# Minibinder substitutions against a bacterial esterase

Target, a bacterial esterase: MILYIHGFASSGLGAKAKAVRDYFKEEAYAPSLSYVPDLAVDTLEQLARHCRRREEPLHLIGSSLGGFYALYLAERYGCKAVLINPSLRPWTTLAAHTGTGTNYYDGARFEWTPRHVESLKKYRIDTPSHPERILLMLQTGDEVLDYRQALELLPDSPRILEEGGSHSFEGFERHLPKIAGFFSSDHQCNVL

Starting binder: MDKGDEIEIIPPYADEKYVYFIILLRVKGRNKAFNARMLRSDVPDTPEAIKKEKEEVAKIAYEKVKNGEDLGYEPLVYTKELGLRRLSEVLN

Predicted starting complex, target first:
Amino acid sequence: MILYIHGFASSGLGAKAKAVRDYFKEEAYAPSLSYVPDLAVDTLEQLARHCRRREEPLHLIGSSLGGFYALYLAERYGCKAVLINPSLRPWTTLAAHTGTGTNYYDGARFEWTPRHVESLKKYRIDTPSHPERILLMLQTGDEVLDYRQALELLPDSPRILEEGGSHSFEGFERHLPKIAGFFSSDHQCNVL
Amino acid sequence: MDKGDEIEIIPPYADEKYVYFIILLRVKGRNKAFNARMLRSDVPDTPEAIKKEKEEVAKIAYEKVKNGEDLGYEPLVYTKELGLRRLSEVLN
């Protein structure tokens, strides 16, 4: 399974989720997750346990807040993750969004609370056990997040760093072959 | 259900209007995964009735995929009135 994990107030219907489904076909799944962090993580963990029980590989692609969840799952379940403009300390930025929010794709209203913000800290990863399993994809033109934070928090992880672009990661689709190559490198007999 | 085919349900959450769940299918050796939702008002508000209805919705999705229907990648919405539809087919 190639699991795409969307960001805050988003869904599995976004442009990057579509690009992942179009490229990976039947291997790809882009769930629409609850805005409640504990419910989102519970869903993701059930999907990971499903793959483990069936001895099927799980690979993760996470954008923004979804990158935070992808890092957590990668550490807990020993899978590879690609993090796209990730928000690795999301409580620092999402505290400002407390109150009534609206999901961009279905118009559903939700209440984002300080308790939800605090609950994110349970899934914090300080130092991944296997930084080589985490690929950072960053654009320096990210207007929402400072890309340097991800470089400082994950100094030993491989990266694709592009000048310019935006938080949505402009031209994401052109990297899908590299993402596929990163996921498939484990079945080669390499000593690392 | 055909030999080697599988249905699994991931039961994550509900809001005031919908019960949300994930349908995982294995059909003729191929894996399919769907976000689904169903109206809470269509089913008694008991764990047993909700579980039974999720299983019925998952079986409907399975039969459609088994018969070669392409359900797409959109979230699926189930209602007693309309049956199983893509989210875009019921948004108006």

Every structure and outcome here is a computed prediction, and nothing about binding has been measured.

## Trial 1: Asn35Tyr and Tyr73Glu

With Asn35Tyr and Tyr73Glu, the binder underperforms the starting design, its first template, in silico. In the template, Asn35 on the third strand hydrogen-bonds to target Tyr29 and the backbone of target Ser32, while loop residue Tyr73 rests against target Arg21. The variant cannot be placed reliably, and neither substitution can be blamed alone. Both are dropped.

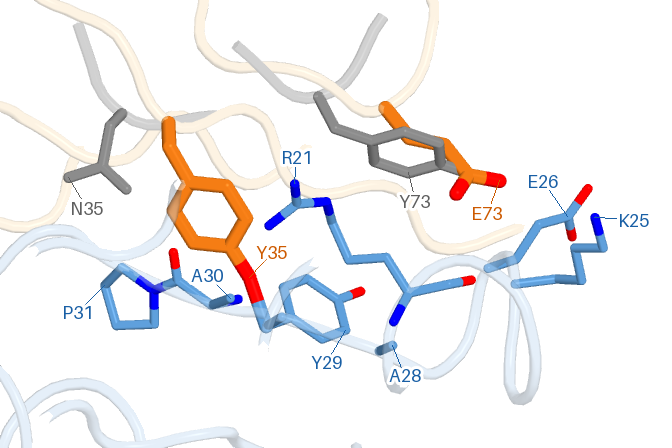
Asn35Tyr and Tyr73Glu with target Arg21, Tyr29 and Pro31, showing old side chains in gray, new ones in orange and target residues in blue. Only one of the repeated predictions is pictured each time, with dashes for its possible hydrogen bonds; some don't hold up in repeat predictions, and the text doesn't count them.

## Trial 2: Ala33His

Ala33His outperforms the template in silico by a wide margin and is carried forward. Both residues lie against target Tyr29 from the binder's third strand. The partner is unchanged, so the gain may come from an imidazole ring covering more of the tyrosine than a methyl group can.

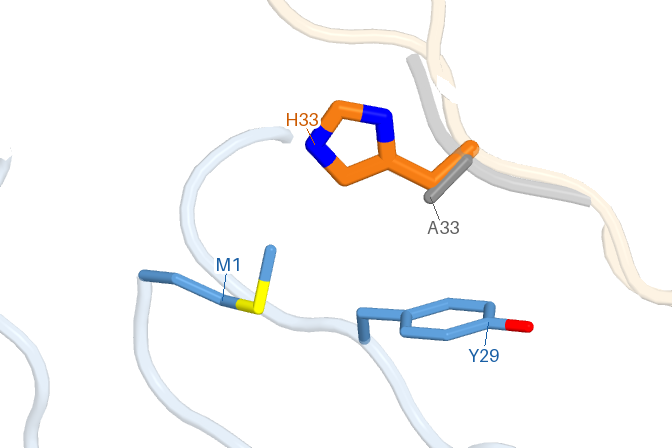
Ala33His with target Met1 and Tyr29.

## Trial 3: Asn31Leu

Asn31Leu badly underperforms in silico and is discarded. Binder Asn31, also on the third strand, hydrogen-bonds to target Glu56. A leucine side chain cannot donate that bond, which may be part of why the modelled complex becomes uncertain.

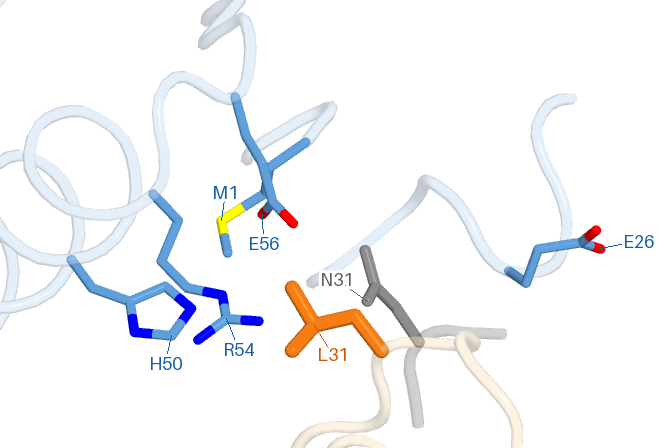
Asn31Leu with target Glu26, Arg54 and Glu56.

## Trial 4: Glu6Asp and Glu8Arg

Together, Glu6Asp and Glu8Arg greatly underperform in silico, so the template stays. On the binder's first strand, Glu6 forms a salt bridge with target Arg54, while Glu8 pairs with target Arg53 and hydrogen-bonds to target His50. The variant has no dependable placement. Aspartate may be too short, or arginine may be repelled by this basic patch.

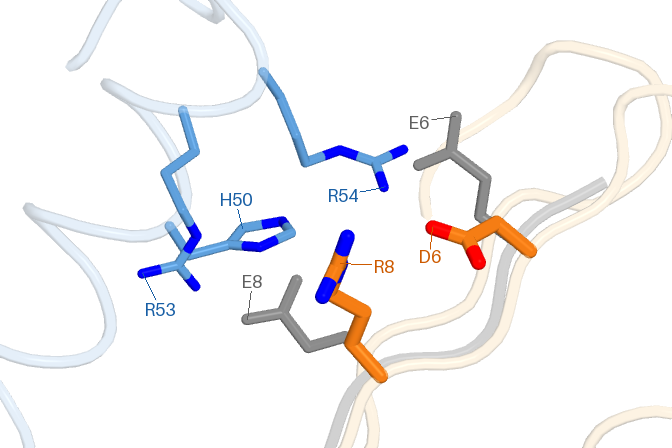
Glu6Asp and Glu8Arg with target His50, Arg53 and Arg54.

## Trial 5: Tyr73Phe

Tyr73Phe roughly matches the template in silico and is not adopted. Either ring on this binder loop leans on target Arg21, suggesting that the hydroxyl adds little.

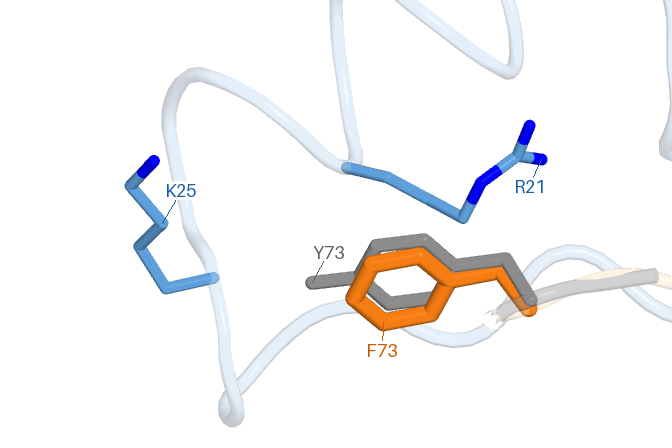
Tyr73Phe with target Arg21 and Lys25.

## Trial 6: His33Val

His33Val underperforms sharply in silico, and histidine is retained. The template's contact with target Tyr29 gives way to a complex too uncertain to read. Short, branched valine is probably a poor stand-in for a flat ring.

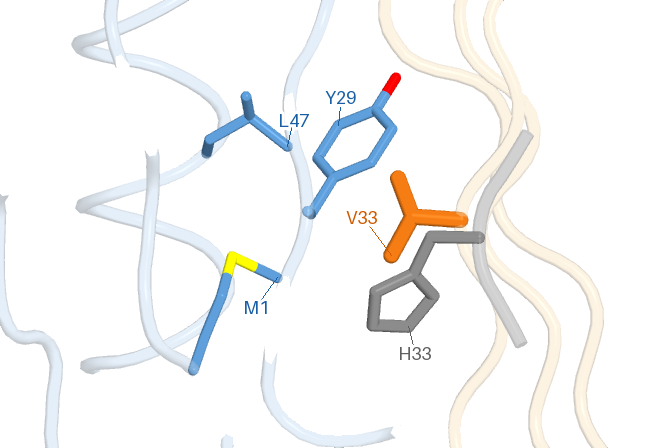
His33Val with target Met1, Tyr29 and Leu47.

## Trial 7: Glu6Leu

The Glu6Leu variant heavily underperforms in silico and is set aside. Leucine removes the charge that pairs with Arg54 on a target helix, and no convincing arrangement of the two chains emerges. This single substitution suggests that the salt bridge matters.

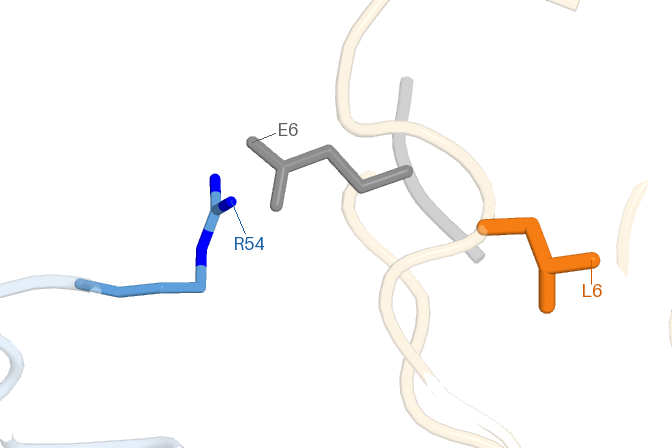
Glu6Leu with target Arg54.

## Trial 8: Arg26Lys

Arg26Lys underperforms in silico by a large margin, leaving the template unchanged. At this second-strand position, both side chains put a positive charge near target Arg54. The contacts do not explain the loss.

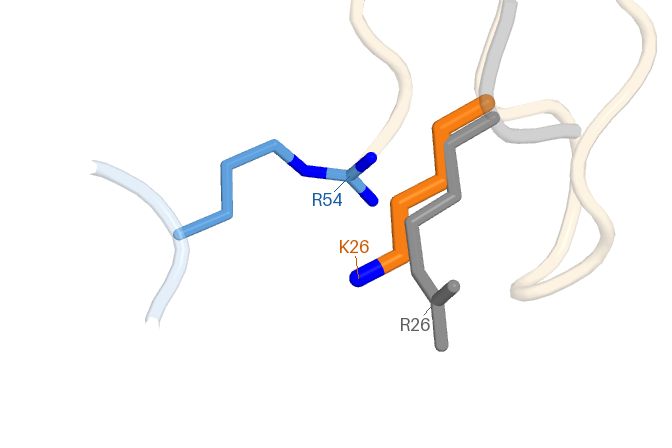
Arg26Lys with target Arg54.

## Trial 9: Pro12Ser and Lys64Arg

A binder carrying Pro12Ser and Lys64Arg outperforms in silico and becomes the template. On the first strand, Pro12 has no lasting contact, whereas Ser12 grazes target Ser32, Leu39 and Thr43. Binder Ile10 also picks up a contact with target Leu47. Position 64, on a binder helix, makes no consistent contact with either side chain. Removing proline may let the strand settle against the target, but the effects of the two substitutions are not separated.

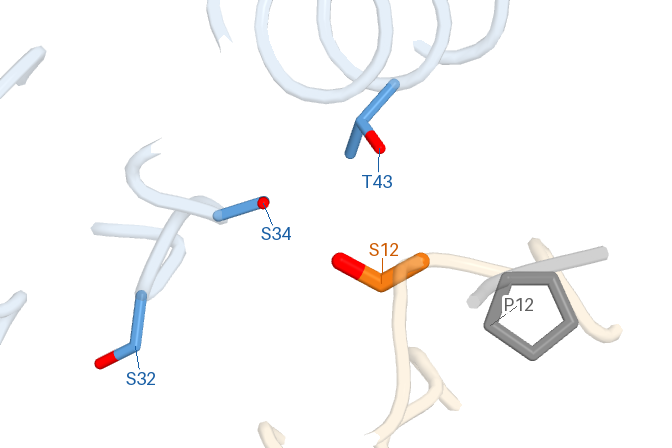
Pro12Ser with target Ser32, Ser34 and Thr43.

## Trial 10: Asn31Leu

On the new template, Asn31Leu again strongly underperforms in silico and is dropped. Binder Asn31 now only brushes target Glu26 and Glu56, yet leucine still leaves the binder's placement unresolved. The earlier hydrogen bond is therefore unlikely to be the whole explanation. Asparagine's polarity or backbone preferences may also count.

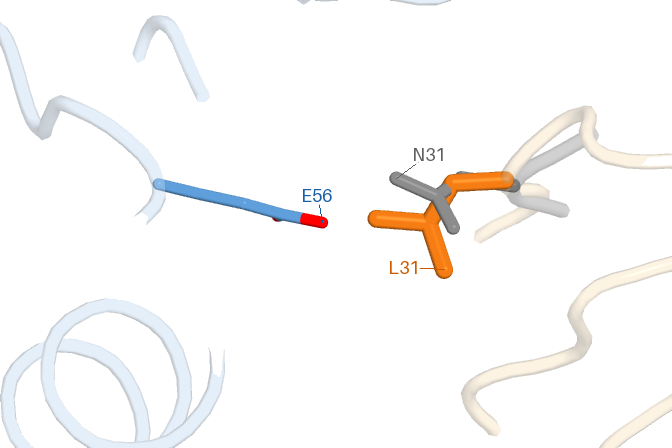
Asn31Leu with target Glu56.

## Trial 11: His33Leu

His33Leu underperforms in silico, so the template stands. Leucine keeps the contact with target Tyr29 and reaches target Pro31. Other contacts appear, including a backbone hydrogen bond between binder Asn31 and target Tyr29 and a salt bridge between binder Arg26 and target Glu56. However, binder Ile22 and Asn35 both lose their packing against that tyrosine, and Asn35 loses its hydrogen bond to it. Histidine seems to suit this cluster better.

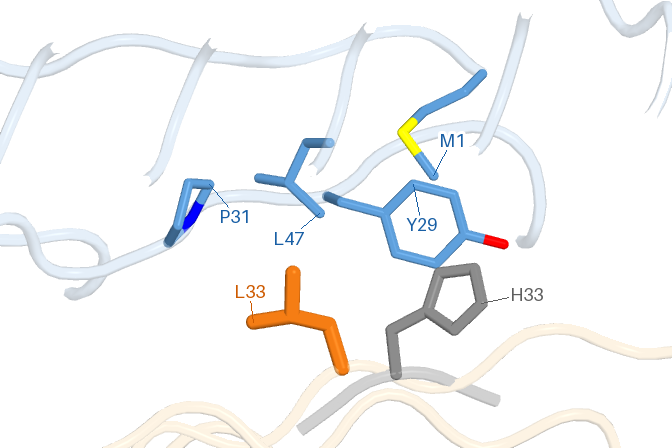
His33Leu with target Tyr29, Pro31 and Leu47.

## Trial 12: Glu8Asp and Tyr73Asp

Combining Glu8Asp with Tyr73Asp leaves performance in silico about level, and neither is kept. Binder Asp8 still lies against target His50 but gives up the hydrogen bond to it and the salt bridge to target Arg53. Binder Asp73 adds a salt bridge to target Arg21 while approaching the like charge of target Asp22. These effects could be small or could cancel.

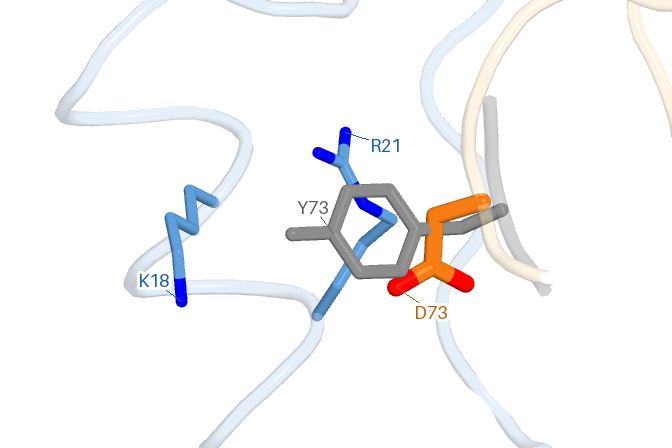
Tyr73Asp with target Lys18 and Arg21.

## Trial 13: Arg37Leu

Arg37Leu makes little difference in silico and is not carried forward. This third-strand arginine pairs with target Asp106 in the starting design, but has no persistent partner in the current template. Leucine finds none either.

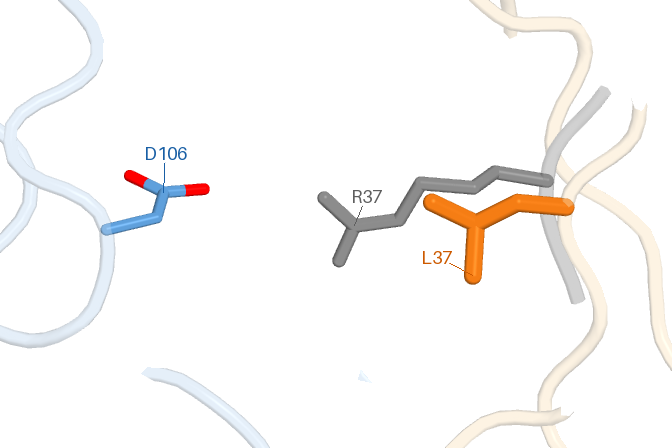
Arg37Leu with target Asp106.

## Trial 14: Tyr73Asp

Alone, Tyr73Asp performs on a par with the template in silico, and tyrosine stays. Aspartate preserves the packing against target Arg21 and adds a salt bridge to it, without evident benefit. Read alongside trial 12, this suggests that Glu8Asp is also close to neutral.

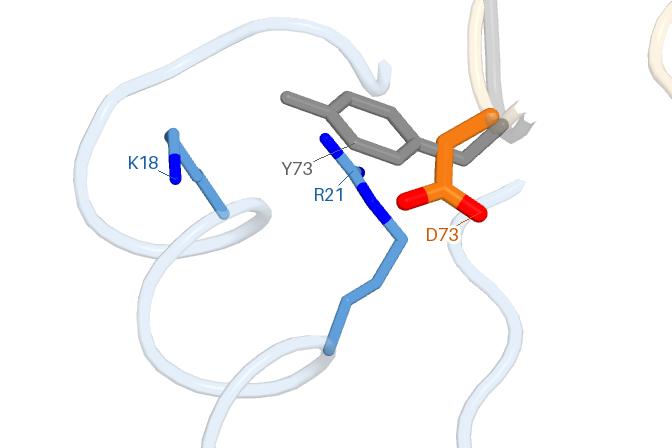
Tyr73Asp with target Lys18 and Arg21.

## Trial 15: Asn31Gly and Arg37Phe

The pair Asn31Gly and Arg37Phe severely underperforms in silico and is discarded. Binder Gly31 keeps a faint contact with target Glu26 but loses the one with target Glu56, while binder position 37 remains without a steady partner. Earlier trials cast suspicion on losing asparagine, but phenylalanine is untested alone, and such small contact changes do not account for the result.

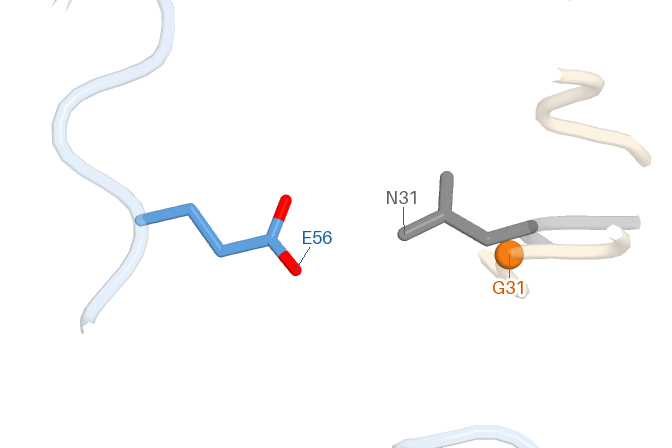
Asn31Gly with target Glu56.

## Trial 16: Tyr13Leu

With Tyr13Leu, the binder greatly underperforms in silico, so the template is retained. First-strand Tyr13 lies against Leu33 and Ser34 in a target loop, whereas the leucine variant yields no trustworthy complex. The broad ring may provide a fit that leucine cannot reproduce.

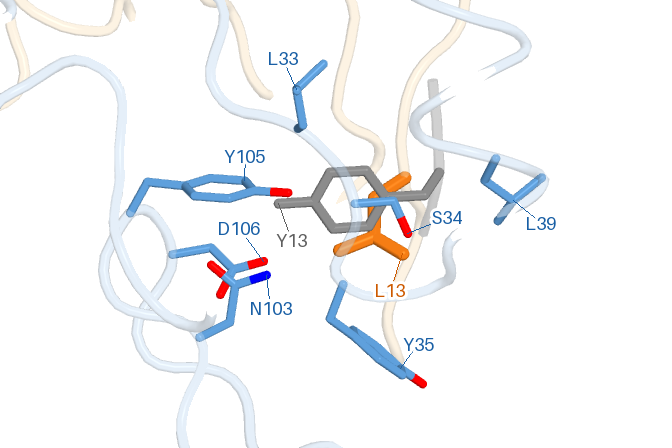
Tyr13Leu with target Leu33, Ser34, Tyr35 and Leu39.

## Trial 17: Glu8His

Glu8His outperforms in silico and enters the template. Binder His8 stays against target His50, though without glutamate's hydrogen bond to it or the salt bridge to target Arg53. Binder Pro11 gains a backbone hydrogen bond to target Gln46, and binder Asn31 settles against target Glu26. Binder Arg26 is no longer near the like charge of target Arg54, while binder Ile10 loses contact with target Leu47. The gain may reflect ring packing, these wider shifts, or both.

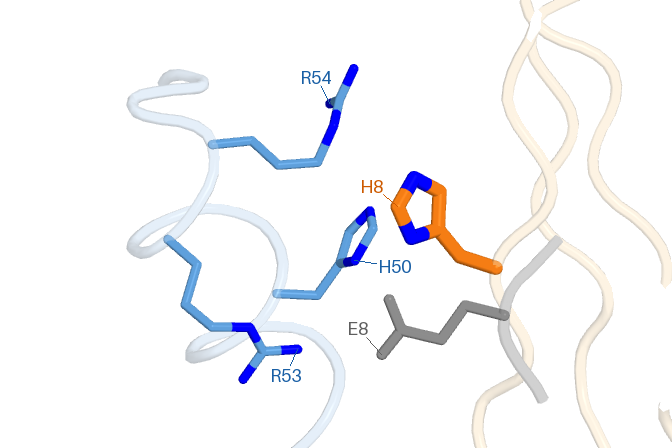
Glu8His with target His50, Arg53 and Arg54.

## Trial 18: Glu6Gln and Pro11Thr

Introduced together, Glu6Gln and Pro11Thr underperform in silico and are dropped. Binder Gln6 trades the salt bridge with target Arg54 for a hydrogen bond. Binder Thr11 keeps the backbone hydrogen bond to target Gln46 but loses proline's packing against it. Either loss could contribute.

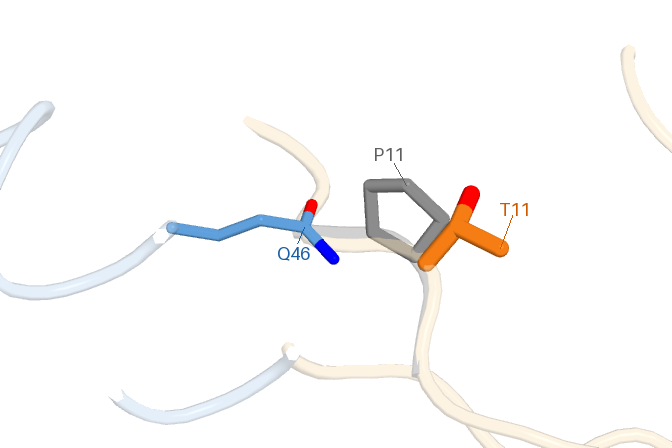
Pro11Thr with target Gln46.

## The resulting design

The overall best comes from trial 17. It carries Glu8His, Pro12Ser, Ala33His and Lys64Arg, far outperforms the starting design in silico, and has a confidently predicted interface.

Final binder: MDKGDEIHIIPSYADEKYVYFIILLRVKGRNKHFNARMLRSDVPDTPEAIKKEKEEVAKIAYERVKNGEDLGYEPLVYTKELGLRRLSEVLN

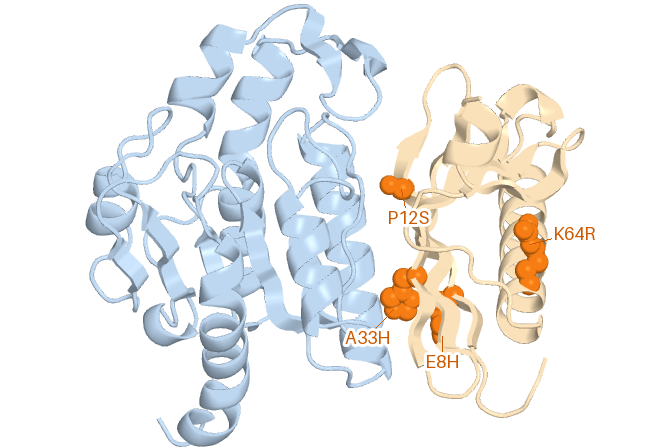
The whole final complex, with the target in pale blue, the binder in pale orange and side chains that differ from the start as orange spheres.

## What this target wants from a binder

The predictions favor binder strands that cover target Tyr29 and the target helix running from Thr43 to Arg54. Around the tyrosine, histidine is preferred at binder position 33 over alanine, valine or leucine. It is accompanied by binder Asn35, which hydrogen-bonds to the tyrosine and the nearby backbone. Binder Ile22 and Leu24 supply hydrophobic contact with target Leu47, though neither is varied.

Along the binder's first strand, the predictions favor glutamate at 6 opposite target Arg54, histidine at 8 against target His50, and tyrosine at 13 against target Ser34. Binder Pro11 meets target Gln46 and binder Ser12 ends up hydrogen-bonded to target Thr43, but neither position is tested alone.

The computed outcomes argue against leucine at binder positions 6, 13 and 31, and against lysine in place of Arg26. Binder Asn31 is best retained despite its modest contacts. Binder position 73 tolerates phenylalanine or aspartate, and 37 tolerates leucine. Salt bridges alone are a poor guide to predicted binding: adding one at target Arg21 changes little, and the best design does without the one at target Arg53.